# Fitting an antibody to PriB

The starting design is an antibody Fv that sits across several strands and loops of the replication restart protein PriB from Actinobacillus pleuropneumoniae serotype 7. All structures and binding changes here are computed predictions, not laboratory measurements.

Target: MNQRKLASNSPIDNCLILSGSVASTVKQSQNPLGVPNYRFWLEHRSIQTEVNLERQAWCKIQVILNGNQFSLITQQIKLGDKIRVYGFIHTHKDYNGLSQLVVHAEHIEFIDQEKPNGTLFPSS

Starting design: VH: EVQLVQSGAEVKKPGESLKISCKGSGYTFTDDYIGWVRQMPGKGLEWMGIIDPNSGATRYSPSFQGQVTISADKSITTAYLQWSSLKASDTAMYYCARTSSLDYIPFPHWGQGTLVTVSS VL: DIVMTQTPLSSPVTLGQPASISCRSSQSLVDSDGNNLLYWLQQRPGQPPRLLIYEASNRASGVPDRFSGSGAGTDFTLKISRVEAEDVGVYYCMQSRPLPYTFGGGTKVEIK

Computed backbone of the complex, before any changes:
């Protein structure tokens, strides 16, 4: 058990891995039973290959994290951060009854911009 | 198109049991919460409690803890409010109401109400 | 339990004139994000309640803009800028900050 394992015991897979930029602040709420809930928007932009052609892909999707185990990581998530989200997708109805596609996150990784190594050239 | 449809009016005697229902449609029933609200004749609104139909987990107002049972049958998308022994003071209108798990804005959708009359 | 106190108990209003309803909570309703977890409901005669305002100041979908909510912390106000005949009913504030959820006692708005 040396890596995070997504639950694959289901007869039907629903596994999403999506990277992007955090596009809102993290909103914290409690569900009516007192369990904390964290939500934010993730904006994904990429160039994908489809039939050997470039296709621009774009989406903006809400990410939901349920439970106390996310309290620390959500404090680290800031607007503009680059992250990778692991989870599943689900369609919820909002208070208006409108369908919204969301990501139920199981795990989040930060993707730092590549930064200069201390020195690239001590040729020196 | 989210709808909550409650069972019809009931006339009961003290000591009788009763189970009233609230059927949800137009959304994924197990995503969201169902709360119950009492309104005694000529009075205001009182929150009784709430259920997560997916897990069966409940929370009750202290005033109603031990007085009623909230339950759900997710296979038929229905929540229930139940008394084992009715009292005349249980005469009231009872509403169910939905809370979305997406935004947690309480009670944008209400059932039509079930009038319960308990008299000897 | 958080006590919600509404005033006035009754608000007879001339058609076309403003109405103002006050709600005071015994404790702050601000959550960790700075949102005020205060809600306004309208109950027309013979009908179930209807959500008007969520989180103190946001109109729910389909609510006319003559309804506005304001306030923060423990003091909140619902205003109707020009009362219409369809606005007759009882208005309740409600909090969802901690369980149990609690309602104000209601304010009856009626046309004089």
């Amino acid at each position: 058990m040396n890596q995070r394992k997504l639950a694959s015991n289901s007869p039907i897979d629903n596994c999403l891995i999506l990277s992007g930029s955090v596009a809102s602040t993290v909103k914290q709420s409690q569900n009516p039973l007192g369990v904390p809930n964290y939500r934010f928007w993730l904006e994904h932009r990429s160039i994908q290959t489809e039939v050997n052609l470039e296709r621009q892909a774009w989406c903006k999707i809400q990410v939901i994290l349920n439970g106390n185990q996310f309290s620390l990581i959500t404090q680290q998530i800031k607007l503009g951060d680059k992250i990778r989200v692991y989870g599943f997708i689900h369609t919820h109805k909002d208070y208006n009854g409108l369908s919204q596609l969301v990501v139920h996150a199981e795990h989040i990784e930060f993707i730092d911009q590549e930064k200069p190594n201390g020195t690239l050239f001590p040729s020196s | 198109e989210v709808q909550l449809v409650q069972s019809g009016a009931e006339v009961k005697k003290p000591g009788e049991s009763l189970k009233i229902s609230c059927k949800g449609s137009g959304y994924t029933f197990t995503d969201d919460y169902i709360g119950w609200v009492r309104q005694m004749p000529g009075k205001g609104l009182e929150w009784m409690g709430i259920i997560d139909p997916n897990s069966g987990a409940t929370r009750y107002s202290p005033s109603f803890q031990g007085q009623v049972t909230i339950s759900a049958d997710k296979s038929i998308t229905t929540a229930y409010l139940q008394w084992s022994s009715l009292k005349a003071s249980d005469t009231a209108m009872y509403y169910c109401a939905r809370t979305s798990s997406l935004d947690y804005i309480p009670f944008p959708h209400w059932g039509q109400g079930t009038l319960v009359t308990v008299s000897s | 339990d958080i006590v919600m106190t509404q005033t006035p108990l009754s608000s007879p209003v001339t058609l076309g004139q403003p109405a103002s309803i006050s709600c005071r909570s015994s404790q702050s309703l601000v959550d960790s994000d700075g949102n005020n977890l205060l809600y306004w409901l309208q109950q027309r005669p013979g009908q179930p309640p209807r959500l008007l305002i969520y989180e103190a100041s946001n109109r729910a979908s389909g609510v006319p803009d003559r309804f506005s909510g304001s306030g923060a912390g423990t003091d909140f106000t619902l205003k109707i800028s020009r009362v219409e005949a369809e606005d007759v009913g009882v208005y309740y504030c409600m909090q969802s900050r901690p369980l149990p959820y609690t309602f104000g006692g209601g304010t009856k708005v009626e046309i004089k």

Binder residues carry H: for the heavy chain or L: for the light chain, and target residues have no prefix. Numbering runs sequentially along each chain rather than following an antibody scheme.

CDR-H3 spans the site, reaching Asn31 and Pro32, then Arg39, then the stretch from His92 to Tyr95. CDR-H1 and CDR-H2 meet the turn around Pro32, with CDR-H1 also touching His90 and Lys93. The light chain contacts Lys27, Gln28 and Tyr95. Each mutant is made from, and compared with, the best design so far, called the parent.

## CDR-H3 and the flanking loops

H:Ser100 hydrogen-bonds to the Lys93 backbone, H:Tyr104 lies across Ser29 to Pro32 and Asn37, and H:Ala57 and L:Asn35 graze Leu33 and Lys27 respectively. Would H:Ala57→Ser + H:Ser100→Gly + H:Tyr104→Ser + L:Asn35→Gly strengthen the grip on PriB? No, the predicted grip weakens.

H:Ser104 bonds to Ser29 and Arg39, but the ring's broad packing is gone and neither glycine holds a contact. No single substitution can be blamed.

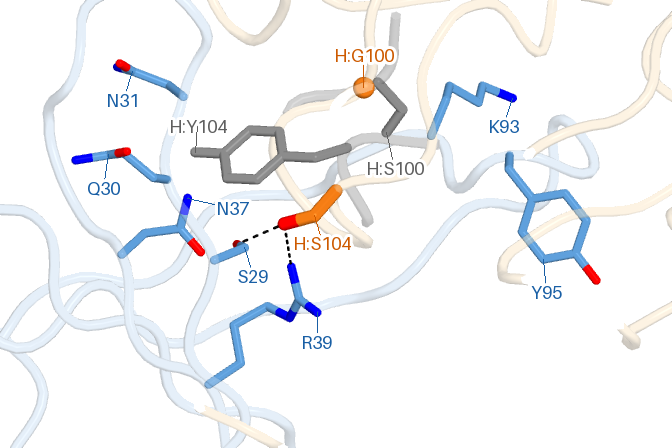
H:Tyr104→Ser and H:Ser100→Gly near Ser29, Arg39 and Lys93, with old side chains gray, new ones orange and target residues blue. The close-ups each come from a single predicted structure, whose polar contacts are dashed; only those that persist from model to model count as bonds in the text.

L:Asp33 rests against Lys27 and Gln28 and bonds to the Gln28 backbone. How does L:Asp33→Asn affect the thermodynamic favorability of binding? It goes up slightly in the prediction, and this mutant becomes the parent. The neutral amide keeps the same contacts, so they do not explain the small gain.

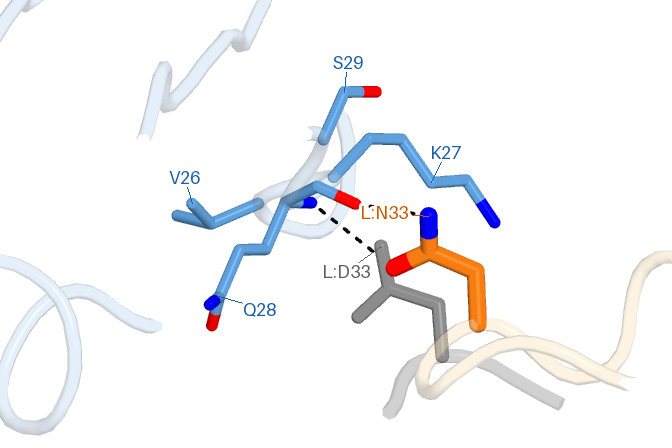
L:Asp33→Asn beside Lys27 and Gln28.

Besides bonding to Lys93, H:Ser100 leans on Asp94. If H:Ser100→Ile were built, would it bind better than the parent? Probably not; it is predicted to fall short.

Isoleucine has no hydroxyl to offer and settles against Tyr95, while H:Gly26, H:Tyr27 and H:Arg98 also lose contacts with Lys93. In this parent, the new packing apparently cannot repay those losses.

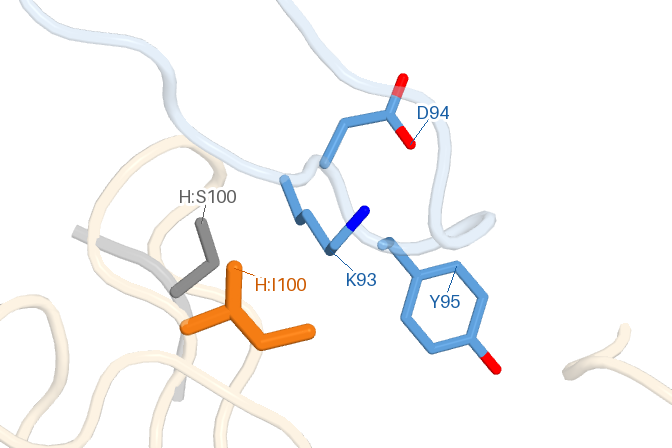
H:Ser100→Ile beside Lys93, Asp94 and Tyr95.

H:Leu102 bonds to Arg39 through its backbone and tucks its side chain against His92, Asp94 and Gln100. Does H:Leu102→Trp leave binding unchanged? Yes, computed binding is about the same, and the leucine stays. The indole also reaches Gln62 and Val102, but covering more surface brings no evident benefit.

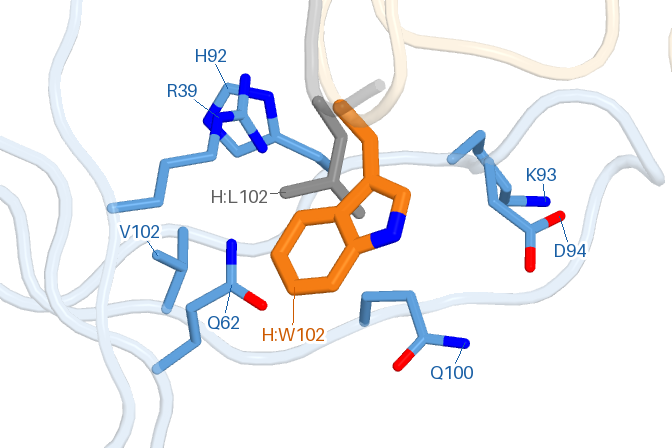
H:Leu102→Trp among Arg39, Gln62, His92 and Val102.

H:Asp31 touches His90 and hydrogen-bonds to it. Up, down or flat: where does H:Asp31→Lys send binding? Down, according to the prediction.

Lysine still touches His90 but makes no hydrogen bond. The reversed charge may suit this patch poorly, since the same strand carries His92 and the positive Lys93.

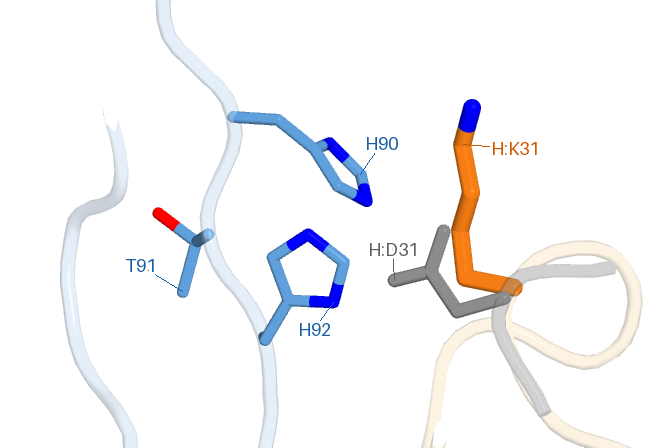
H:Asp31→Lys beside His90, Thr91 and His92.

## Around the Pro32 turn

The ring of H:Tyr104 covers Ser29, Gln30, Asn31, Pro32 and Asn37. Would H:Tyr104→Gly tighten the binder's hold? No, predicted binding stays roughly where it was, and the parent is kept.

Glycine makes no lasting contact, while H:Leu102 picks up Ile64. The contacts do not explain why removing so much packing costs so little.

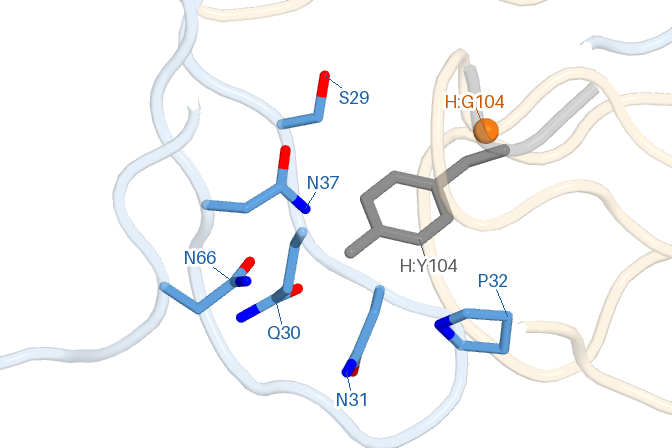
H:Tyr104→Gly beside Ser29 to Pro32 and Asn37.

H:Ala57, L:Ala60 and L:Tyr101 only brush Leu33, Tyr95 and Pro32 respectively, while L:Asn33 holds Lys27 and Gln28. What happens to the favorability of binding with H:Ala57→Tyr + L:Asn33→Leu + L:Ala60→Ile + L:Tyr101→Val? It is essentially unaffected in the model, so none is carried forward.

H:Tyr57 now lies on Leu33 and L:Ile60 on Tyr95. L:Leu33 spreads over Gln28 to Gln30 without the backbone bond, and L:Val101 loses touch with the target. Gains and losses may cancel.

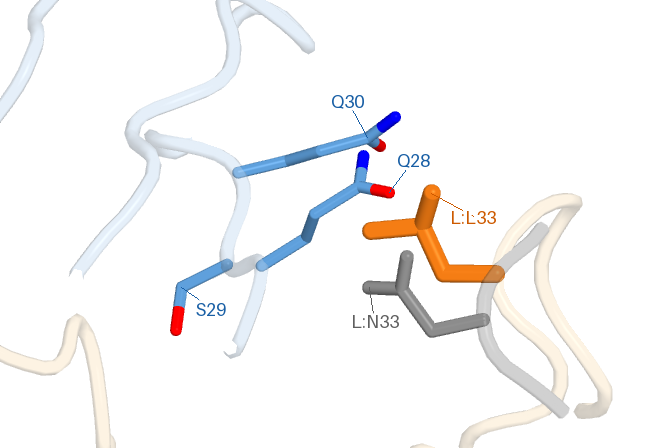
L:Asn33→Leu near Gln28, Ser29 and Gln30, with the old binder overlaid on the new pose.

H:Ile50 in CDR-H2 presses against Pro32. Assuming H:Ile50→Val were made, would it beat the parent? Most likely, yes: predicted binding improves, and this mutant is the new parent.

Valine keeps the Pro32 contact with one carbon fewer. H:Thr99 and L:Leu99 now reach Pro32 too, and L:Leu99 also meets Leu33. The smaller side chain may let the turn settle more snugly between the two chains.

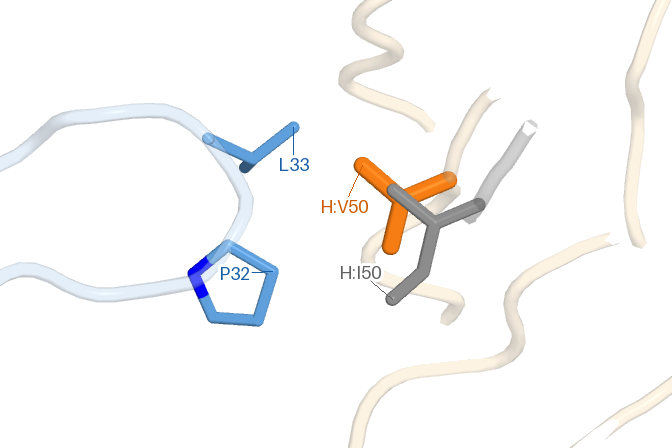
H:Ile50→Val beside Pro32 and Leu33.

## From His92 to Tyr95

In this parent, H:Ser100 still bonds to the Lys93 backbone and touches Asp94. Does H:Ser100→Pro leave binding as it was? No, modelled binding goes down slightly.

Proline lies against Asp94 and Tyr95 but cannot donate a hydrogen bond, and H:Arg98 loses its bonds to the target backbone. A new salt bridge from H:Glu1 to Lys93 may soften the loss.

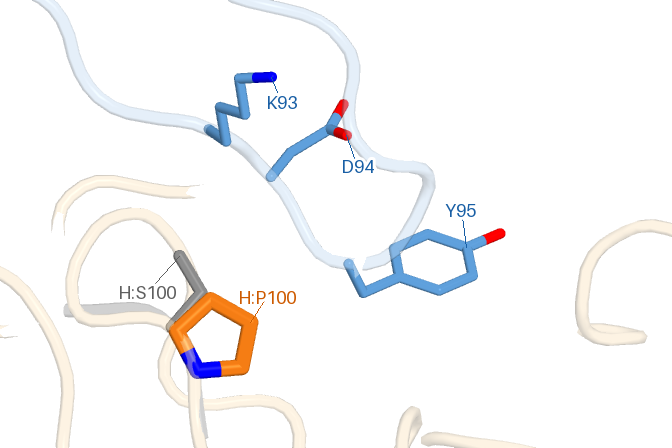
H:Ser100→Pro beside Lys93, Asp94 and Tyr95.

H:Ser100 and H:Leu102 both touch Asp94, L:Asn33 bonds to the Gln28 backbone, and L:Pro98 has no stable partner on PriB. Is binding up, down or flat with H:Ser100→Ile + H:Leu102→Trp + L:Asn33→Asp + L:Pro98→Gln? Flat, by prediction, so the parent stands.

H:Ile100 meets Tyr95, and H:Trp102 adds packing against Arg39, Gln62 and Val102. L:Asp33 drops the Gln28 bond, which L:Ser32 takes up, and L:Gln98 stays unengaged. H:Asp31 lets go of H92's neighbor His90, perhaps offsetting some of the added packing.

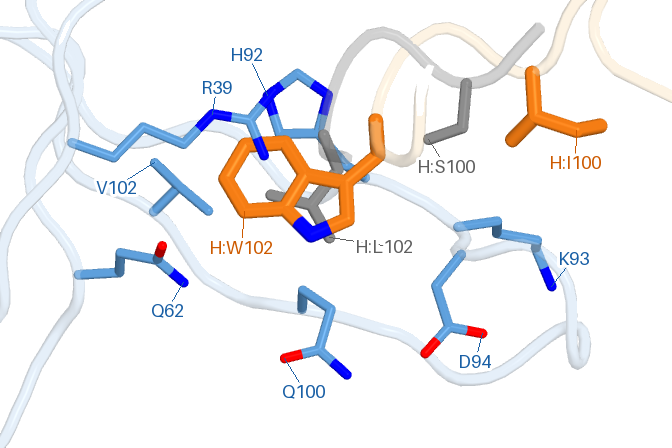
H:Leu102→Trp and H:Ser100→Ile near Arg39, Gln62, His92 and Asp94.

H:Leu102 remains nestled against His92, Asp94 and Gln100. Would H:Leu102→Trp alone strengthen the grip, now that the parent has H:Val50? No, it is predicted to weaken it.

The indole again reaches Gln62 and Val102, but H:Gly26 and H:Arg98 lose their bonds to Lys93, and H:Asp103 comes close to the similarly negative Asp94. The same substitution is neutral alongside H:Ile50, so the cost of its bulk seems to depend on how the rest of the binder sits.

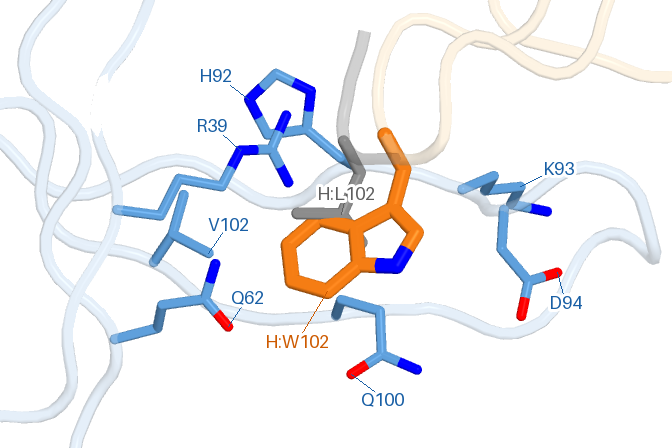
H:Leu102→Trp among Gln62, His92, Lys93 and Asp94.

Leucine's niche by His92, Asp94 and Gln100 can also be offered a single ring. How does H:Leu102→Phe change the favorability of binding? Hardly at all in the prediction, and the leucine is retained.

Phenylalanine keeps the backbone bond to Arg39 and reaches Gln62 and Val102. Being smaller than tryptophan, it may be easier for this parent to accommodate.

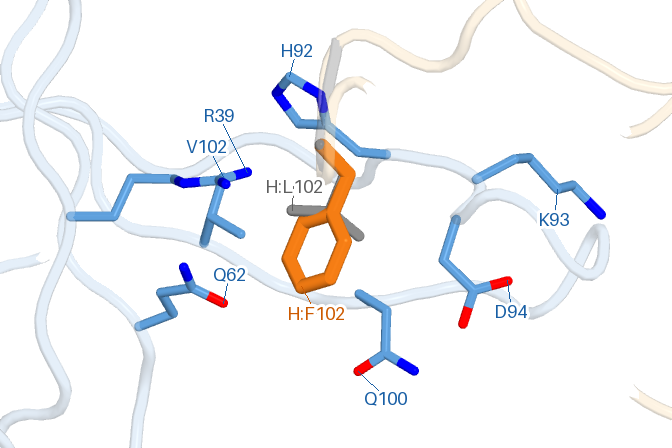
H:Leu102→Phe among Arg39, Gln62, His92 and Val102.

The framework residue L:Tyr54 lies against Tyr95. Would an L:Tyr54→Phe mutant outdo the parent? Probably not; they are expected to be even, and the tyrosine stays. Phenylalanine preserves the contact, suggesting that the hydroxyl adds little.

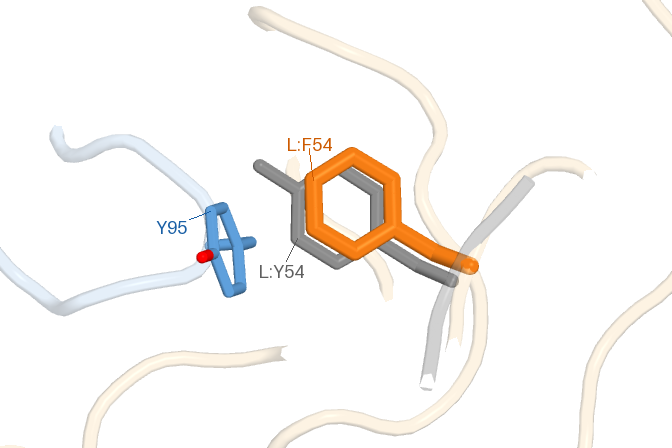
L:Tyr54→Phe beside Tyr95.

H:Ser101 hydrogen-bonds to His92, between H:Ser100 at Lys93 and H:Leu102 at His92 and Asp94, while L:Asn33 holds Lys27 and Gln28. Does H:Ser100→Ile + H:Ser101→Gly + H:Leu102→Trp + L:Asn33→Asp leave binding unchanged? No, predicted binding goes up, and all four pass into the new parent.

H:Ile100 rests on Tyr95, H:Gly101 just grazes Arg39, and H:Trp102 covers Arg39, Gln62, His92, Asp94 and Val102. L:Asp33 keeps Lys27, and H:Tyr104 gains a bond to Arg39, although several bonds to Lys93 disappear.

Glycine's flexible backbone may help the loop seat two bulky neighbors, neither of which helps alone. That is not proven, because the similar mutant that comes out flat differs both by keeping H:Ser101 and by carrying L:Gln98.

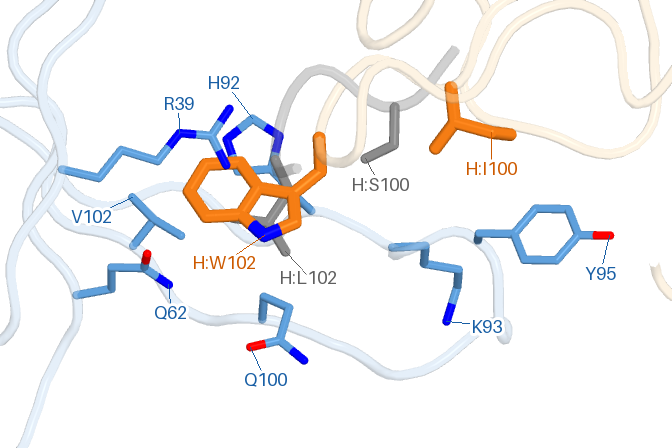
H:Leu102→Trp and H:Ser100→Ile near Arg39, His92, Tyr95 and Val102.

H:Ile100 now has Tyr95 as its partner. Up, down or flat: what does H:Ile100→Glu do to binding? Flat, in the model, so isoleucine remains.

Glutamate lies against Tyr95 and also Asp94, despite sharing the latter's charge. In this version of the loop, the position apparently need not be hydrophobic.

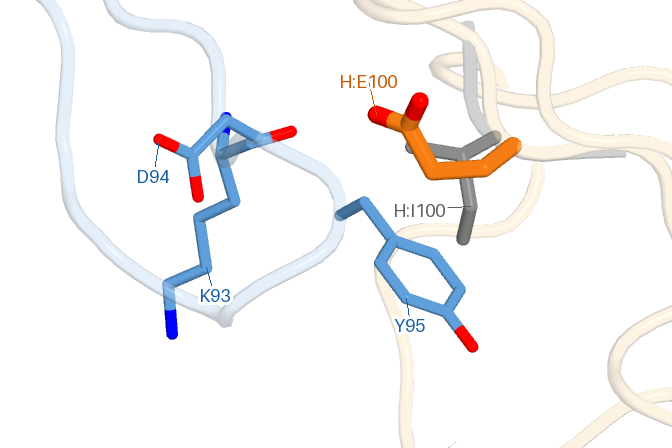
H:Ile100→Glu beside Lys93, Asp94 and Tyr95.

H:Trp102 stretches from Arg39 and Gln62 across to His92, Asp94 and Val102. Would H:Trp102→Phe give a firmer hold? No, computed binding stays about level, and tryptophan is kept.

Phenylalanine gives up packing against Arg39 and Gln62, gains Gln100 and preserves the backbone bond to Arg39. Either ring seems to fill the site adequately here.

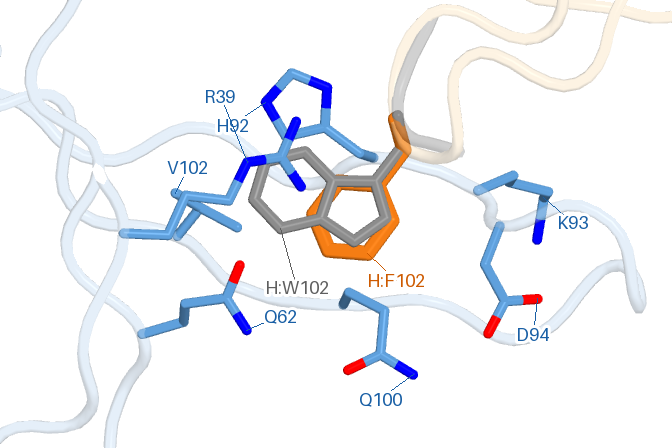
H:Trp102→Phe among Arg39, Gln62, His92 and Gln100.

## CDR-H1 and CDR-H2 beside Leu33

H:Asp52 makes only glancing contact with Leu33. How is the favorability of binding affected by H:Asp52→Val? It is predicted to fall steeply.

The mutant cannot be placed reliably on PriB, so there are no new contacts to interpret. The aspartate may support the shape of CDR-H2 through polar interactions that valine cannot make, but this is conjecture.

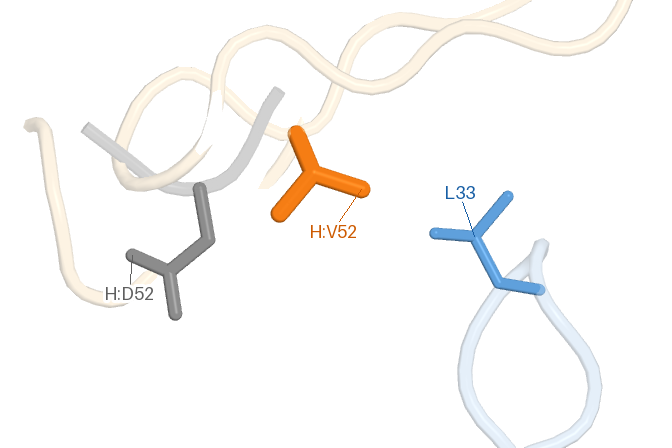
H:Asp52→Val near Leu33.

H:Tyr33 hydrogen-bonds to Asn31 and lies along Asn31, Pro32 and Leu33. If H:Tyr33→Trp were built, would it surpass the parent? Probably not; it is predicted to fall far short.

Tryptophan touches the same residues but loses the Asn31 bond. The bonds from H:Arg59 to Leu33 and from H:Trp102 to Arg39 also go, while H:Arg98 regains the Lys93 and Asp94 backbone. Since an earlier mutant loses the Asn31 bond harmlessly, a wider shift forced by the larger ring is the likelier cause.

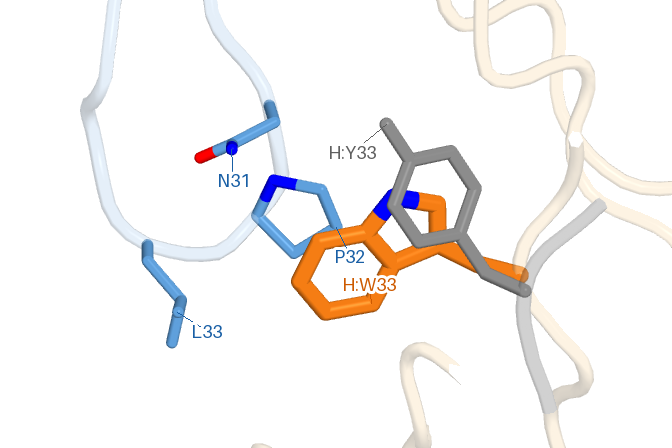
H:Tyr33→Trp beside Asn31, Pro32 and Leu33.

H:Ala57 sits at the fringe of Leu33. Does H:Ala57→Trp leave binding unchanged? Yes, it is predicted to be much the same, and alanine stays. Even tryptophan only skims Leu33, suggesting that extra bulk here lies mostly outside the interface.

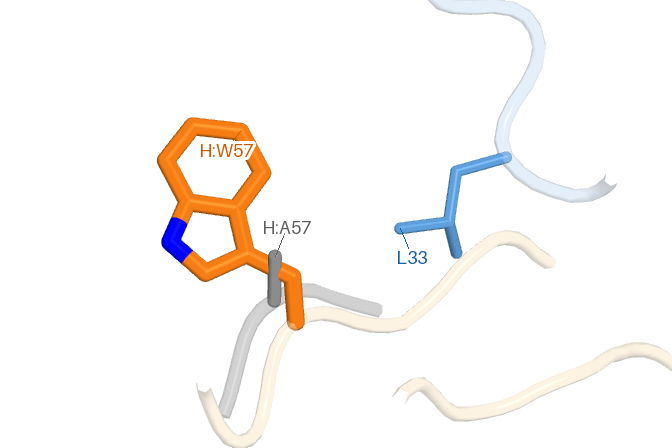
H:Ala57→Trp near Leu33.

## The interface as a whole

The best design carries H:Ile50→Val + H:Ser100→Ile + H:Ser101→Gly + H:Leu102→Trp, with the light chain back at its starting sequence. It is predicted to bind far better than the starting design, and its interface is modelled with confidence.

Best design: VH: EVQLVQSGAEVKKPGESLKISCKGSGYTFTDDYIGWVRQMPGKGLEWMGVIDPNSGATRYSPSFQGQVTISADKSITTAYLQWSSLKASDTAMYYCARTIGWDYIPFPHWGQGTLVTVSS VL: DIVMTQTPLSSPVTLGQPASISCRSSQSLVDSDGNNLLYWLQQRPGQPPRLLIYEASNRASGVPDRFSGSGAGTDFTLKISRVEAEDVGVYYCMQSRPLPYTFGGGTKVEIK

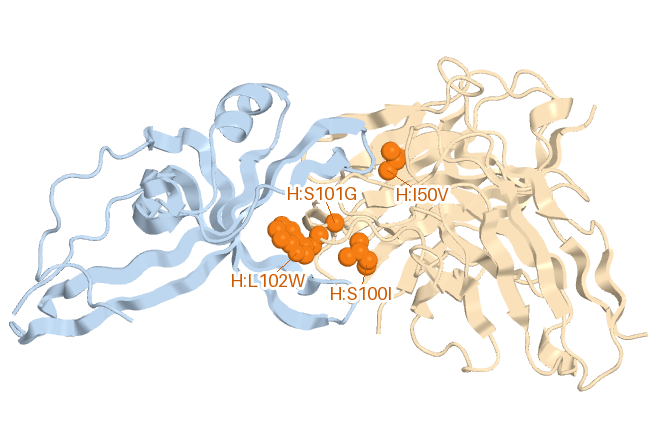
The whole complex, with PriB pale blue, the binder pale orange and side chains that differ from the start as orange spheres.

At the turn from Asn31 to Leu33, the predictions favor a close fit without crowding: H:Tyr33 along the turn, the small hydrophobic H:Val50 against Pro32, and H:Asp52 retained despite its slight contact. Near His90 they prefer the acidic H:Asp31 to lysine.

In CDR-H3, they favor H:Ile100, H:Gly101 and H:Trp102 as a set, tested together with L:Asp33. This places an aromatic ring by His92 and keeps a backbone bond to Arg39. Within that set, H:Glu100 or H:Phe102 does about as well. Tyr95 is surrounded by H:Ile100, H:Asp103, H:Ile105, H:Pro108 and L:Tyr54, whose hydroxyl appears dispensable.

The substitutions to avoid, by these predictions, are H:Tyr33→Trp and H:Asp52→Val above all, then H:Asp31→Lys and lone replacements of H:Ser100 with isoleucine or proline. Enlarging H:Leu102 or H:Ala57 alone brings no predicted gain, so this surface seems to reward how the loops fit together more than the size of any one side chain.